How does a protein get a grip on a surface that is partly greasy, partly charged and largely made of loop? That is the problem posed by our site, on a pyridoxamine 5'-phosphate oxidase N-terminal domain-containing protein from Actinomycetes. Tyrosines and small hydrophobic residues lie along its strands, beside a stretch of loop and helix bearing acidic side chains. Any polar group that a binder covers gives up water and needs something in return.

Here is the target: MNGEQLSAVARAVIDANFYLTLGTVDETGAPWVSPVYFVTADYRAFYWASKADTRHSRNLATRPDLSIVIFDSRVAVYQGRAVYLTAIGEELTGPDLDAGIDVYNGPAAARGVSALERADVVAPAAYRLYRARAVQHYTLDPDGHDLRVPFQP

And here is our starting binder, a nanobody of 120 residues: QVQLVETGGGLVQAGGSLRLSCAASGNISGINTMGWFRQAPGKQRELVAAISSGGDTEYADSVKGRFTISRDNTKGSVYLQMNSLKPEDTAVYYCAASVFYRFGVFHKYWGRGTQVTVSS

Here is the predicted structure of the unmutated complex.
Amino acid sequence: MNGEQLSAVARAVIDANFYLTLGTVDETGAPWVSPVYFVTADYRAFYWASKADTRHSRNLATRPDLSIVIFDSRVAVYQGRAVYLTAIGEELTGPDLDAGIDVYNGPAAARGVSALERADVVAPAAYRLYRARAVQHYTLDPDGHDLRVPFQP
Amino acid sequence: QVQLVETGGGLVQAGGSLRLSCAASGNISGINTMGWFRQAPGKQRELVAAISSGGDTEYADSVKGRFTISRDNTKGSVYLQMNSLKPEDTAVYYCAASVFYRFGVFHKYWGRGTQVTVSS
């Protein structure tokens, strides 16, 4: 399998899933995992909404390095595929928030999900919009070995 | 599901007042944020005022000092007191309720709207 074929398979894994799982760490280095509904348009920036005071949001505010996994847990045994990311996460504010809302709303109608407006993700609302920028993308070895291999999205 | 019904719109002279009410029904315990939006002909819908379940408020700059939002969490009702009304406030006013479901999946419920017309 060549690099473009590998990337296409990995993009299909991302496209088939509505949720990603965040890996964050607290101030002691303790890990925390959190599934969230997400949107991506370019497979490089990933967006989700969460309460500002939930643990993964608090962890991210002081430790922005995070890990992400996307996979379909319901496929047949031996047929598993996954995408893994290392990433930098941040809460969106200002013009970045406006641009992020446009991306987040892109698939909303097709998915039957309501479009966000700015008021839904700024004070006084409890929720915020977040973005993870991928640093490195990985998927599973195309020959079926239990190895993560890097790919370009 | 949540249903929202607005009342209190109408025609008023500039400088006058109106009070809008929004009654919510259905599963109202899950509503986190409620607000009022307005849409004038040929314009995009804009936020007027929002209130969280904790009572924190936000207002559009164009209405600060003139409009007051309040909320009765037990009834799921939200109110908009509109004072010192101007012709520029003429619009359809919509009540909205925002809910985030599991994993942060967003949903927004809208009322049918109520017309406010401010004559000069």

The structures, and the effect of each mutation, are computed predictions rather than measurements. Numbering runs sequentially along each chain and follows no antibody scheme. At each step, a script mutates the best design so far, which we call the incumbent.

We begin with T57S in the binder's CDR2, where the threonine only grazes target P124. The predicted binding outcome, with the incumbent as the point of comparison, is a wash. Serine grazes the same proline, so the missing methyl group was probably doing little. We keep the starting design.

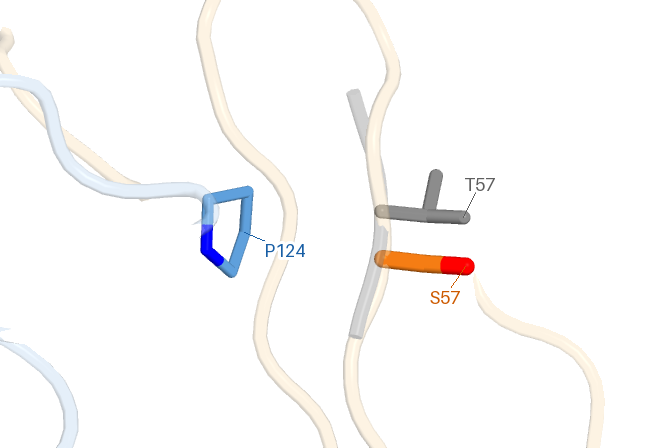
T57S beside target P124, with the old side chain in gray, the new one in orange and the target in blue. Here and below, any dashes link polar atoms that lie close in one sampled model; some don't hold up in repeat predictions, and the text doesn't count them.

The next step is G104E, in CDR3. This glycine makes only glancing contact with the target's A49 and Y104. Predicted affinity goes down. The glutamate lies against target S50 and hydrogen bonds to target Y127, but its neighbor, binder F103, loses contact with target V36. A likely reading is that a long, charged side chain disturbs a loop that sits comfortably with glycine, and the new hydrogen bond does not cover the cost. Glycine stays.

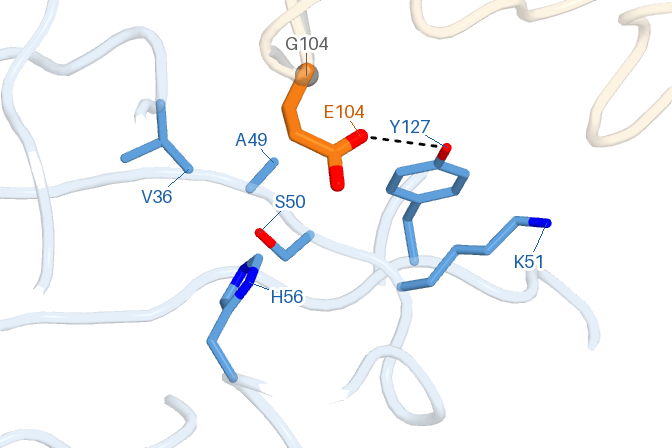
G104E among target V36, A49, S50, K51, H56 and Y127.

Now take K108N, further along CDR3. The lysine forms salt bridges with target E117 and D120, while its backbone hydrogen bonds to target S114. Carrying K108N, the binder is predicted to bind less well than the incumbent. Asparagine keeps the backbone bond and adds a side-chain bond to that serine, but the salt bridges are gone. Facing acidic residues, a short neutral amide seems a poor substitute for a positive charge, so we retain lysine.

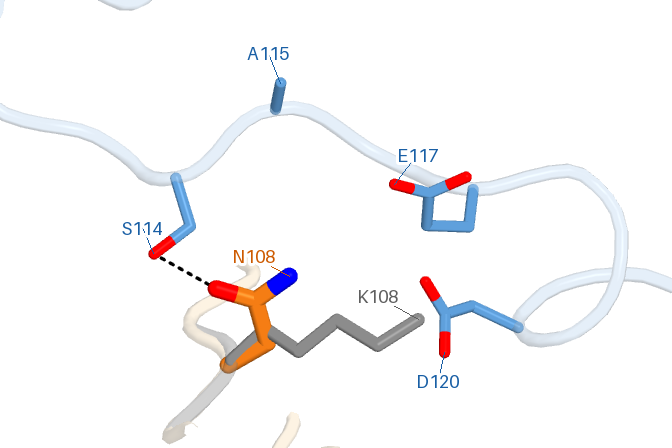
K108N with target S114, A115, E117 and D120.

Still in CDR3, we try F100I. The phenylalanine rests against target A49, L116 and Y127. Set against the incumbent, the computed result is a loss in binding. Of those partners, isoleucine reaches only Y127. Binder F106 also comes away from target S114 and A115, and binder K108 loses its salt bridge to target E117. Being hydrophobic is apparently not enough here: the phenyl ring may have the reach and shape to span this patch and steady the rest of the loop. The mutation is dropped.

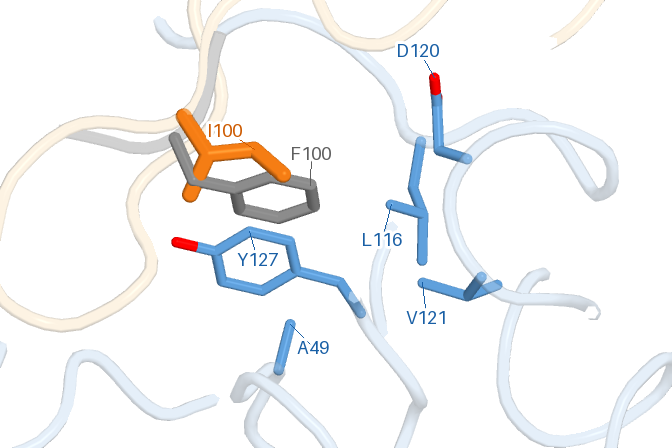
F100I with target A49, L116, D120, V121 and Y127.

We return to CDR2 for T57P, replacing the threonine that brushes target P124. Predicted affinity stays flat. Proline makes no lasting contact with the target. Elsewhere, binder T33 gains a hydrogen bond to target D120 and binder S52 meets target A125, while binder H107 loses its bond to target S114. Since both serine and proline are tolerated, this side chain probably matters little to the interface. The incumbent stands.

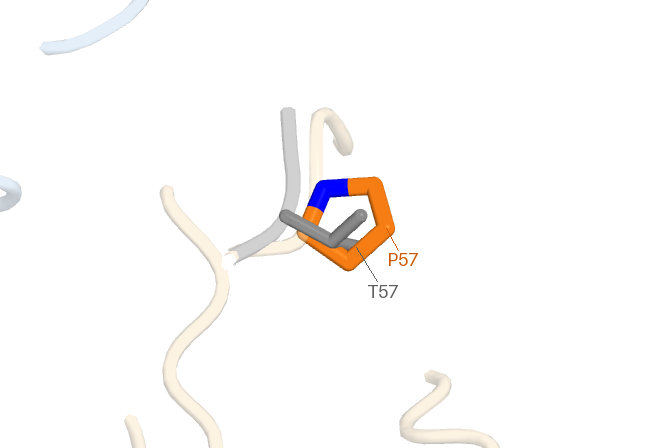
T57P, with the old binder laid onto the new pose and no target residue near enough to draw.

The next step pairs mutations in CDR2 and CDR3, S52G/S98R. Binder S52 sits against target P124, and binder S98 hydrogen bonds to target D120. With this pair, the binder is expected to bind more weakly than the incumbent. Glycine hardly reaches the proline, while arginine lies against the aspartate and forms a salt bridge with it. Binder F106 gains a backbone bond to target S114, but framework F37 loses touch with target E117. The cost could come from the lost packing or from accommodating a bulky arginine; we cannot separate them. Neither mutation is kept.

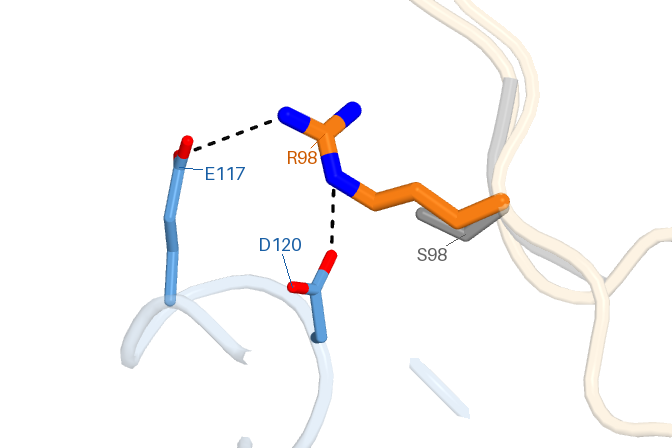
S98R with target E117 and D120.

Now consider E58A in CDR2, where the glutamate leans on target P124. Compared with the incumbent, the predicted outcome is a gain in binding. Alanine touches the same proline, so the contacts do not explain the difference. One possibility is that a methyl group provides the packing without the cost of holding a carboxylate against a nonpolar ring. E58A goes forward in the new incumbent.

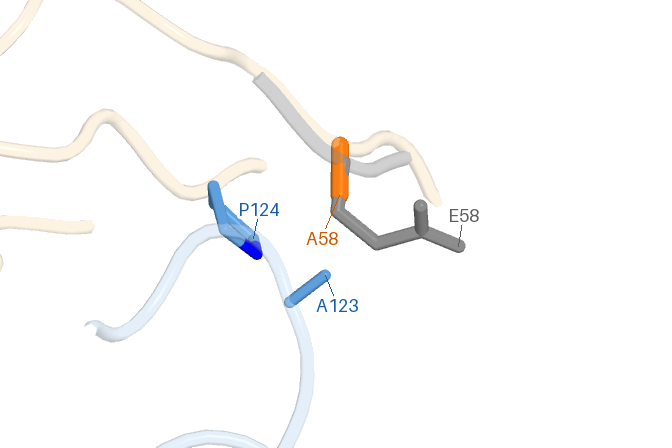
E58A beside target A123 and P124.

On that background we make G30N/H107Q. Binder G30, in CDR1, has no persistent target contact, and binder H107, in CDR3, hydrogen bonds to target S114. Predicted affinity goes up. Glutamine keeps the serine bond and adds one to the backbone of target G112, while the new asparagine still finds no steady partner. Binder N32 now settles against target A125 and Y127, and binder A50 against target P124. A flexible amide plausibly suits an exposed loop backbone, but the CDR1 mutation could be helping indirectly, so the credit belongs to the pair. Both join E58A in the incumbent.

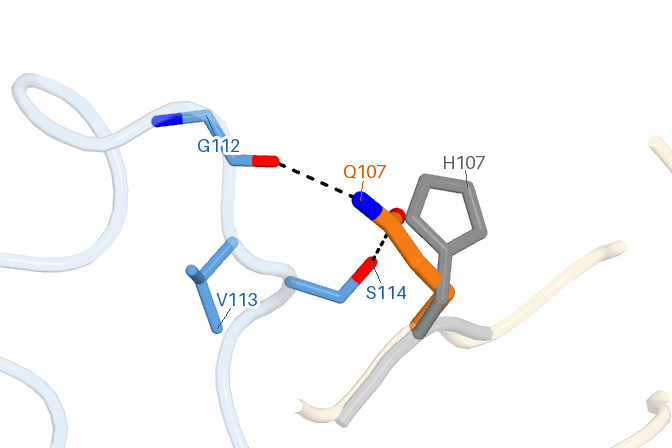
H107Q along target G112, V113 and S114.

Next comes F103L, in CDR3. The ring contacts target Y19, P35 and V36, and the residue's backbone hydrogen bonds to that of target Y37. Carrying F103L, the binder is essentially unchanged from the incumbent in modelled binding. Leucine preserves the backbone bond and the packing with target Y19 and P35, though it misses V36. This suggests that a sizeable aliphatic group can do much the same job here as a ring. With nothing gained, phenylalanine remains.

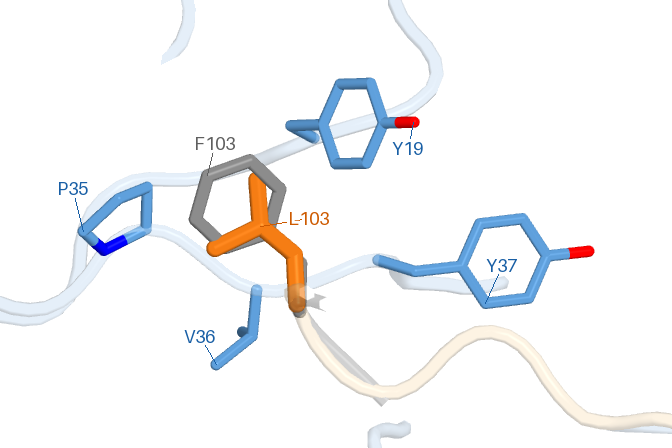
F103L with target Y19, P35, V36 and Y37.

We move to CDR1 for T33V. In the incumbent, this threonine lies against target A125. The predicted binding outcome is a gain. Valine holds the same contact, and next door, binder N32 acquires a hydrogen bond to the backbone of target Y127. The mutation trades a hydroxyl for a methyl with little change in shape, which probably suits the nonpolar alanine and may help position the neighboring asparagine. T33V becomes part of the incumbent.

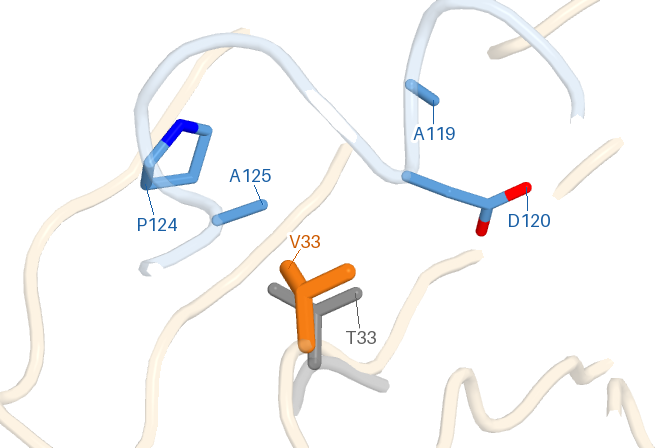
T33V with target A119, D120, P124 and A125.

Back in CDR3, V105L lengthens a side chain that touches target Y37. Computed affinity is level with the incumbent's. Leucine reaches target Y19 as well as Y37, yet the wider contact brings no evident benefit. Perhaps the extra packing is offset by the cost of ordering a more flexible side chain. We stay with valine.

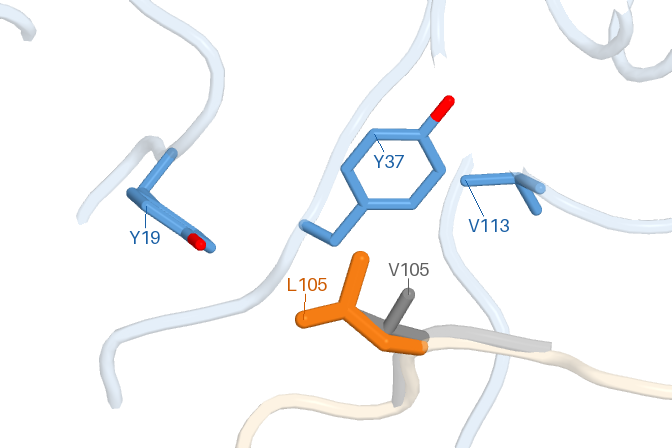
V105L with target Y19, Y37 and V113.

The following step is F100T, at the phenylalanine that spans target A49, L116 and Y127. With threonine there, the binder is predicted to be impaired in binding relative to the incumbent. The new residue touches target K51 and Y127, leaving A49 and L116. The surroundings shift too: backbone hydrogen bonds appear from binder N32 to target A126, and from binder Y101 and V105 to target Y127. Meanwhile, binder N32 and A58 lose their packing with target A125 and P124 respectively, and binder F106 loses its backbone bond to target S114. As with isoleucine, the likely trouble is a poorly filled nonpolar patch. The incumbent holds.

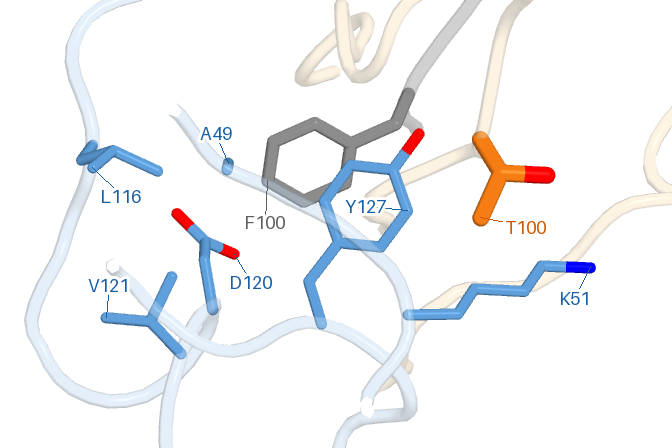
F100T among target A49, K51, L116, D120, V121 and Y127.

Now we try S52W/F100G. The binder's serine touches target P124, and its phenylalanine again covers target A49, L116 and Y127. Predicted affinity falls far below the incumbent's. Tryptophan spreads over target A119, P124 and A125 and hydrogen bonds to the A119 backbone, but glycine scarcely reaches target Y127. Although other contacts form, including binder F106 with target V121, binder N32 loses its hold on target A125, A126 and Y127. Removing the phenyl ring is a plausible cause, though the tryptophan may also be displacing CDR1. We discard both mutations.

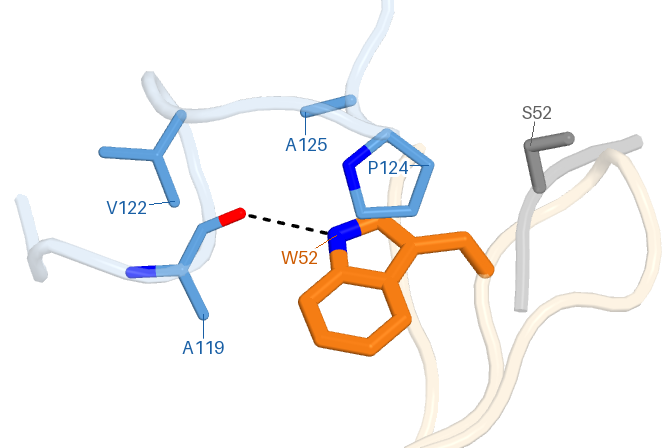
S52W with target A119, V122, P124 and A125.

With F100Y/F103N we change the binder ring that meets target A49, L116 and Y127, along with the one that meets target Y19, P35 and V36. Against the incumbent, the modelled outcome is a loss in binding. Tyrosine contacts target K51 and Y127, with the same surrounding shifts we saw for threonine. Asparagine keeps target Y19 and the backbone bond to target Y37, and hydrogen bonds to the backbone of target P35, but no longer packs with P35 or V36. Each mutation brings a polar group to a largely nonpolar surface, so either could be responsible. Neither goes forward.

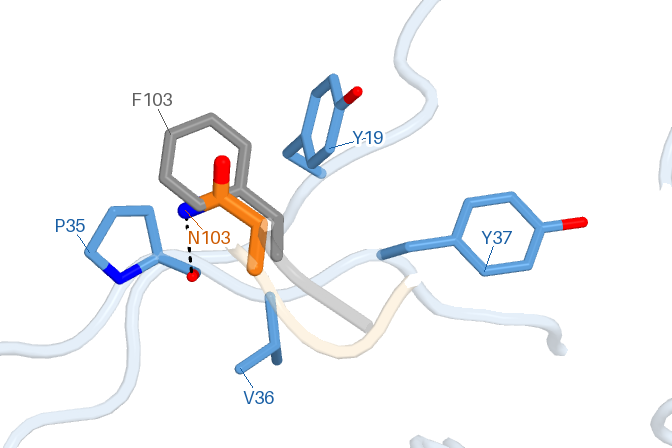
F103N with target Y19, P35, V36 and Y37.

Consider next S98A/K108N. Binder S98 hydrogen bonds to target D120, while binder K108 pairs with target E117 and D120 and bonds through its backbone to target S114. Computed affinity is sharply down from the incumbent's. Alanine merely rests against the aspartate, and asparagine bonds only to the serine. Hydrogen bonds also vanish between binder N32, F106 and Q107 and target Y127, S114 and G112, respectively. The target's acids have probably been left short of partners. K108N was unfavorable alone, but on an earlier design, so we cannot say exactly what S98A adds. The pair is set aside.

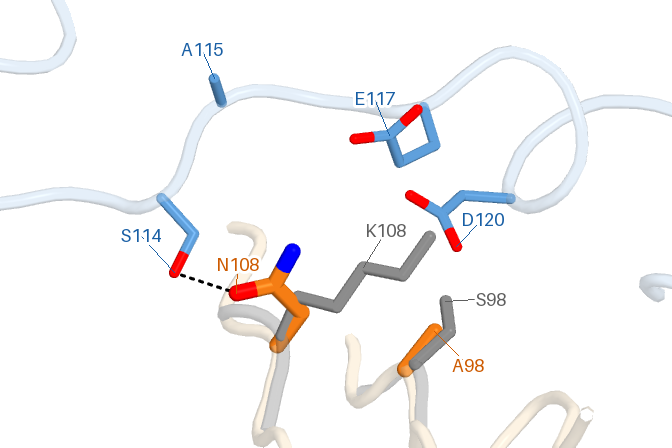
S98A/K108N with target S114, A115, E117 and D120.

We turn to T57S/F100L, changing the threonine that skims target P124 and the phenylalanine lying on target A49, L116 and Y127. Carrying these, the binder is expected to bind less tightly than the incumbent. Serine still skims the proline, leucine retains only target Y127, and the neighbors rearrange as they did with F100T. Because T57S alone made little difference earlier, F100L is the likelier cause, presumably because leucine cannot cover what the flat ring covers. The incumbent is unchanged.

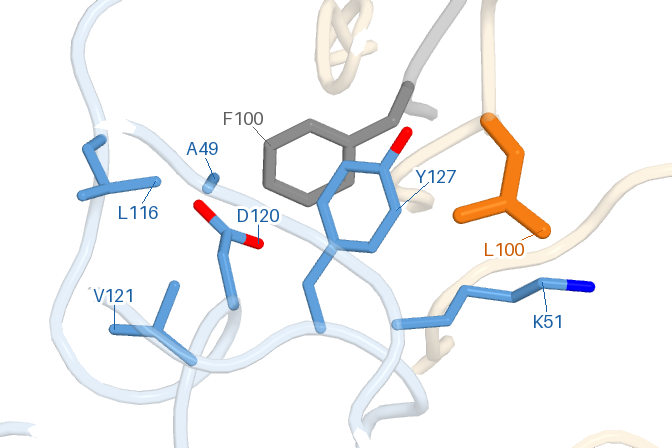
F100L among target A49, K51, L116, D120, V121 and Y127.

That leaves G30N/T33V/E58A/H107Q as our best design. It is predicted to bind far better than the starting nanobody, and its interface is modelled with confidence.

Its sequence is: QVQLVETGGGLVQAGGSLRLSCAASGNISNINVMGWFRQAPGKQRELVAAISSGGDTAYADSVKGRFTISRDNTKGSVYLQMNSLKPEDTAVYYCAASVFYRFGVFQKYWGRGTQVTVSS

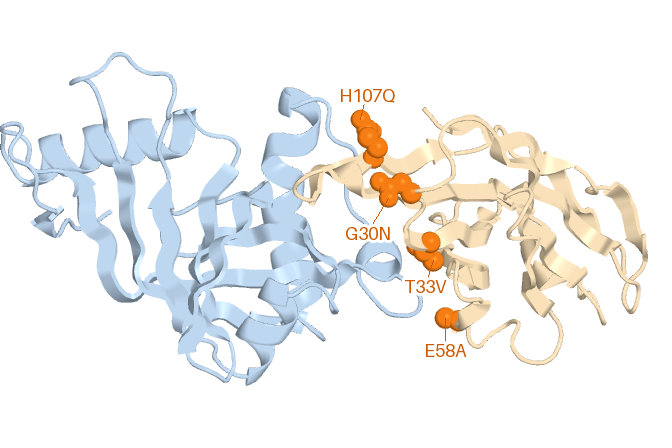
The whole final complex, with the target in pale blue, the binder in pale orange and the side chains of G30N/T33V/E58A/H107Q as orange spheres.

So what does this target want? The predictions favor an interface carried by CDR3, with phenylalanine at binder position 100 spanning target A49, L116 and Y127. Every design that replaced it fared worse. Binder position 103 accepts phenylalanine or leucine while its backbone pairs with target Y37, and position 105 accepts valine or leucine. Binder F106 lies along target S114 to L116, though it was never varied.

Opposite the target's E117 and D120, the predictions favor a positive charge at binder position 108 and, less certainly, a small hydrogen bond donor at 98, with framework R45 also pairing with E117. Against target P124 and A125, they favor modest nonpolar side chains, alanine at binder position 58 and valine at 33. They also favor binder Q107, tested only together with N30, and the best design has both Q107 and N32 offering amides to the target's backbone. Binder position 57 appears permissive.

What the predictions discourage is glutamate in place of binder G104, a neutral amide in place of K108 and, on the evidence of paired mutations only, bulk at 52 or 98 or a polar side chain at 103. On this surface, they favor keeping the nonpolar patch filled and the acids paired over trading either for extra hydrogen bonds.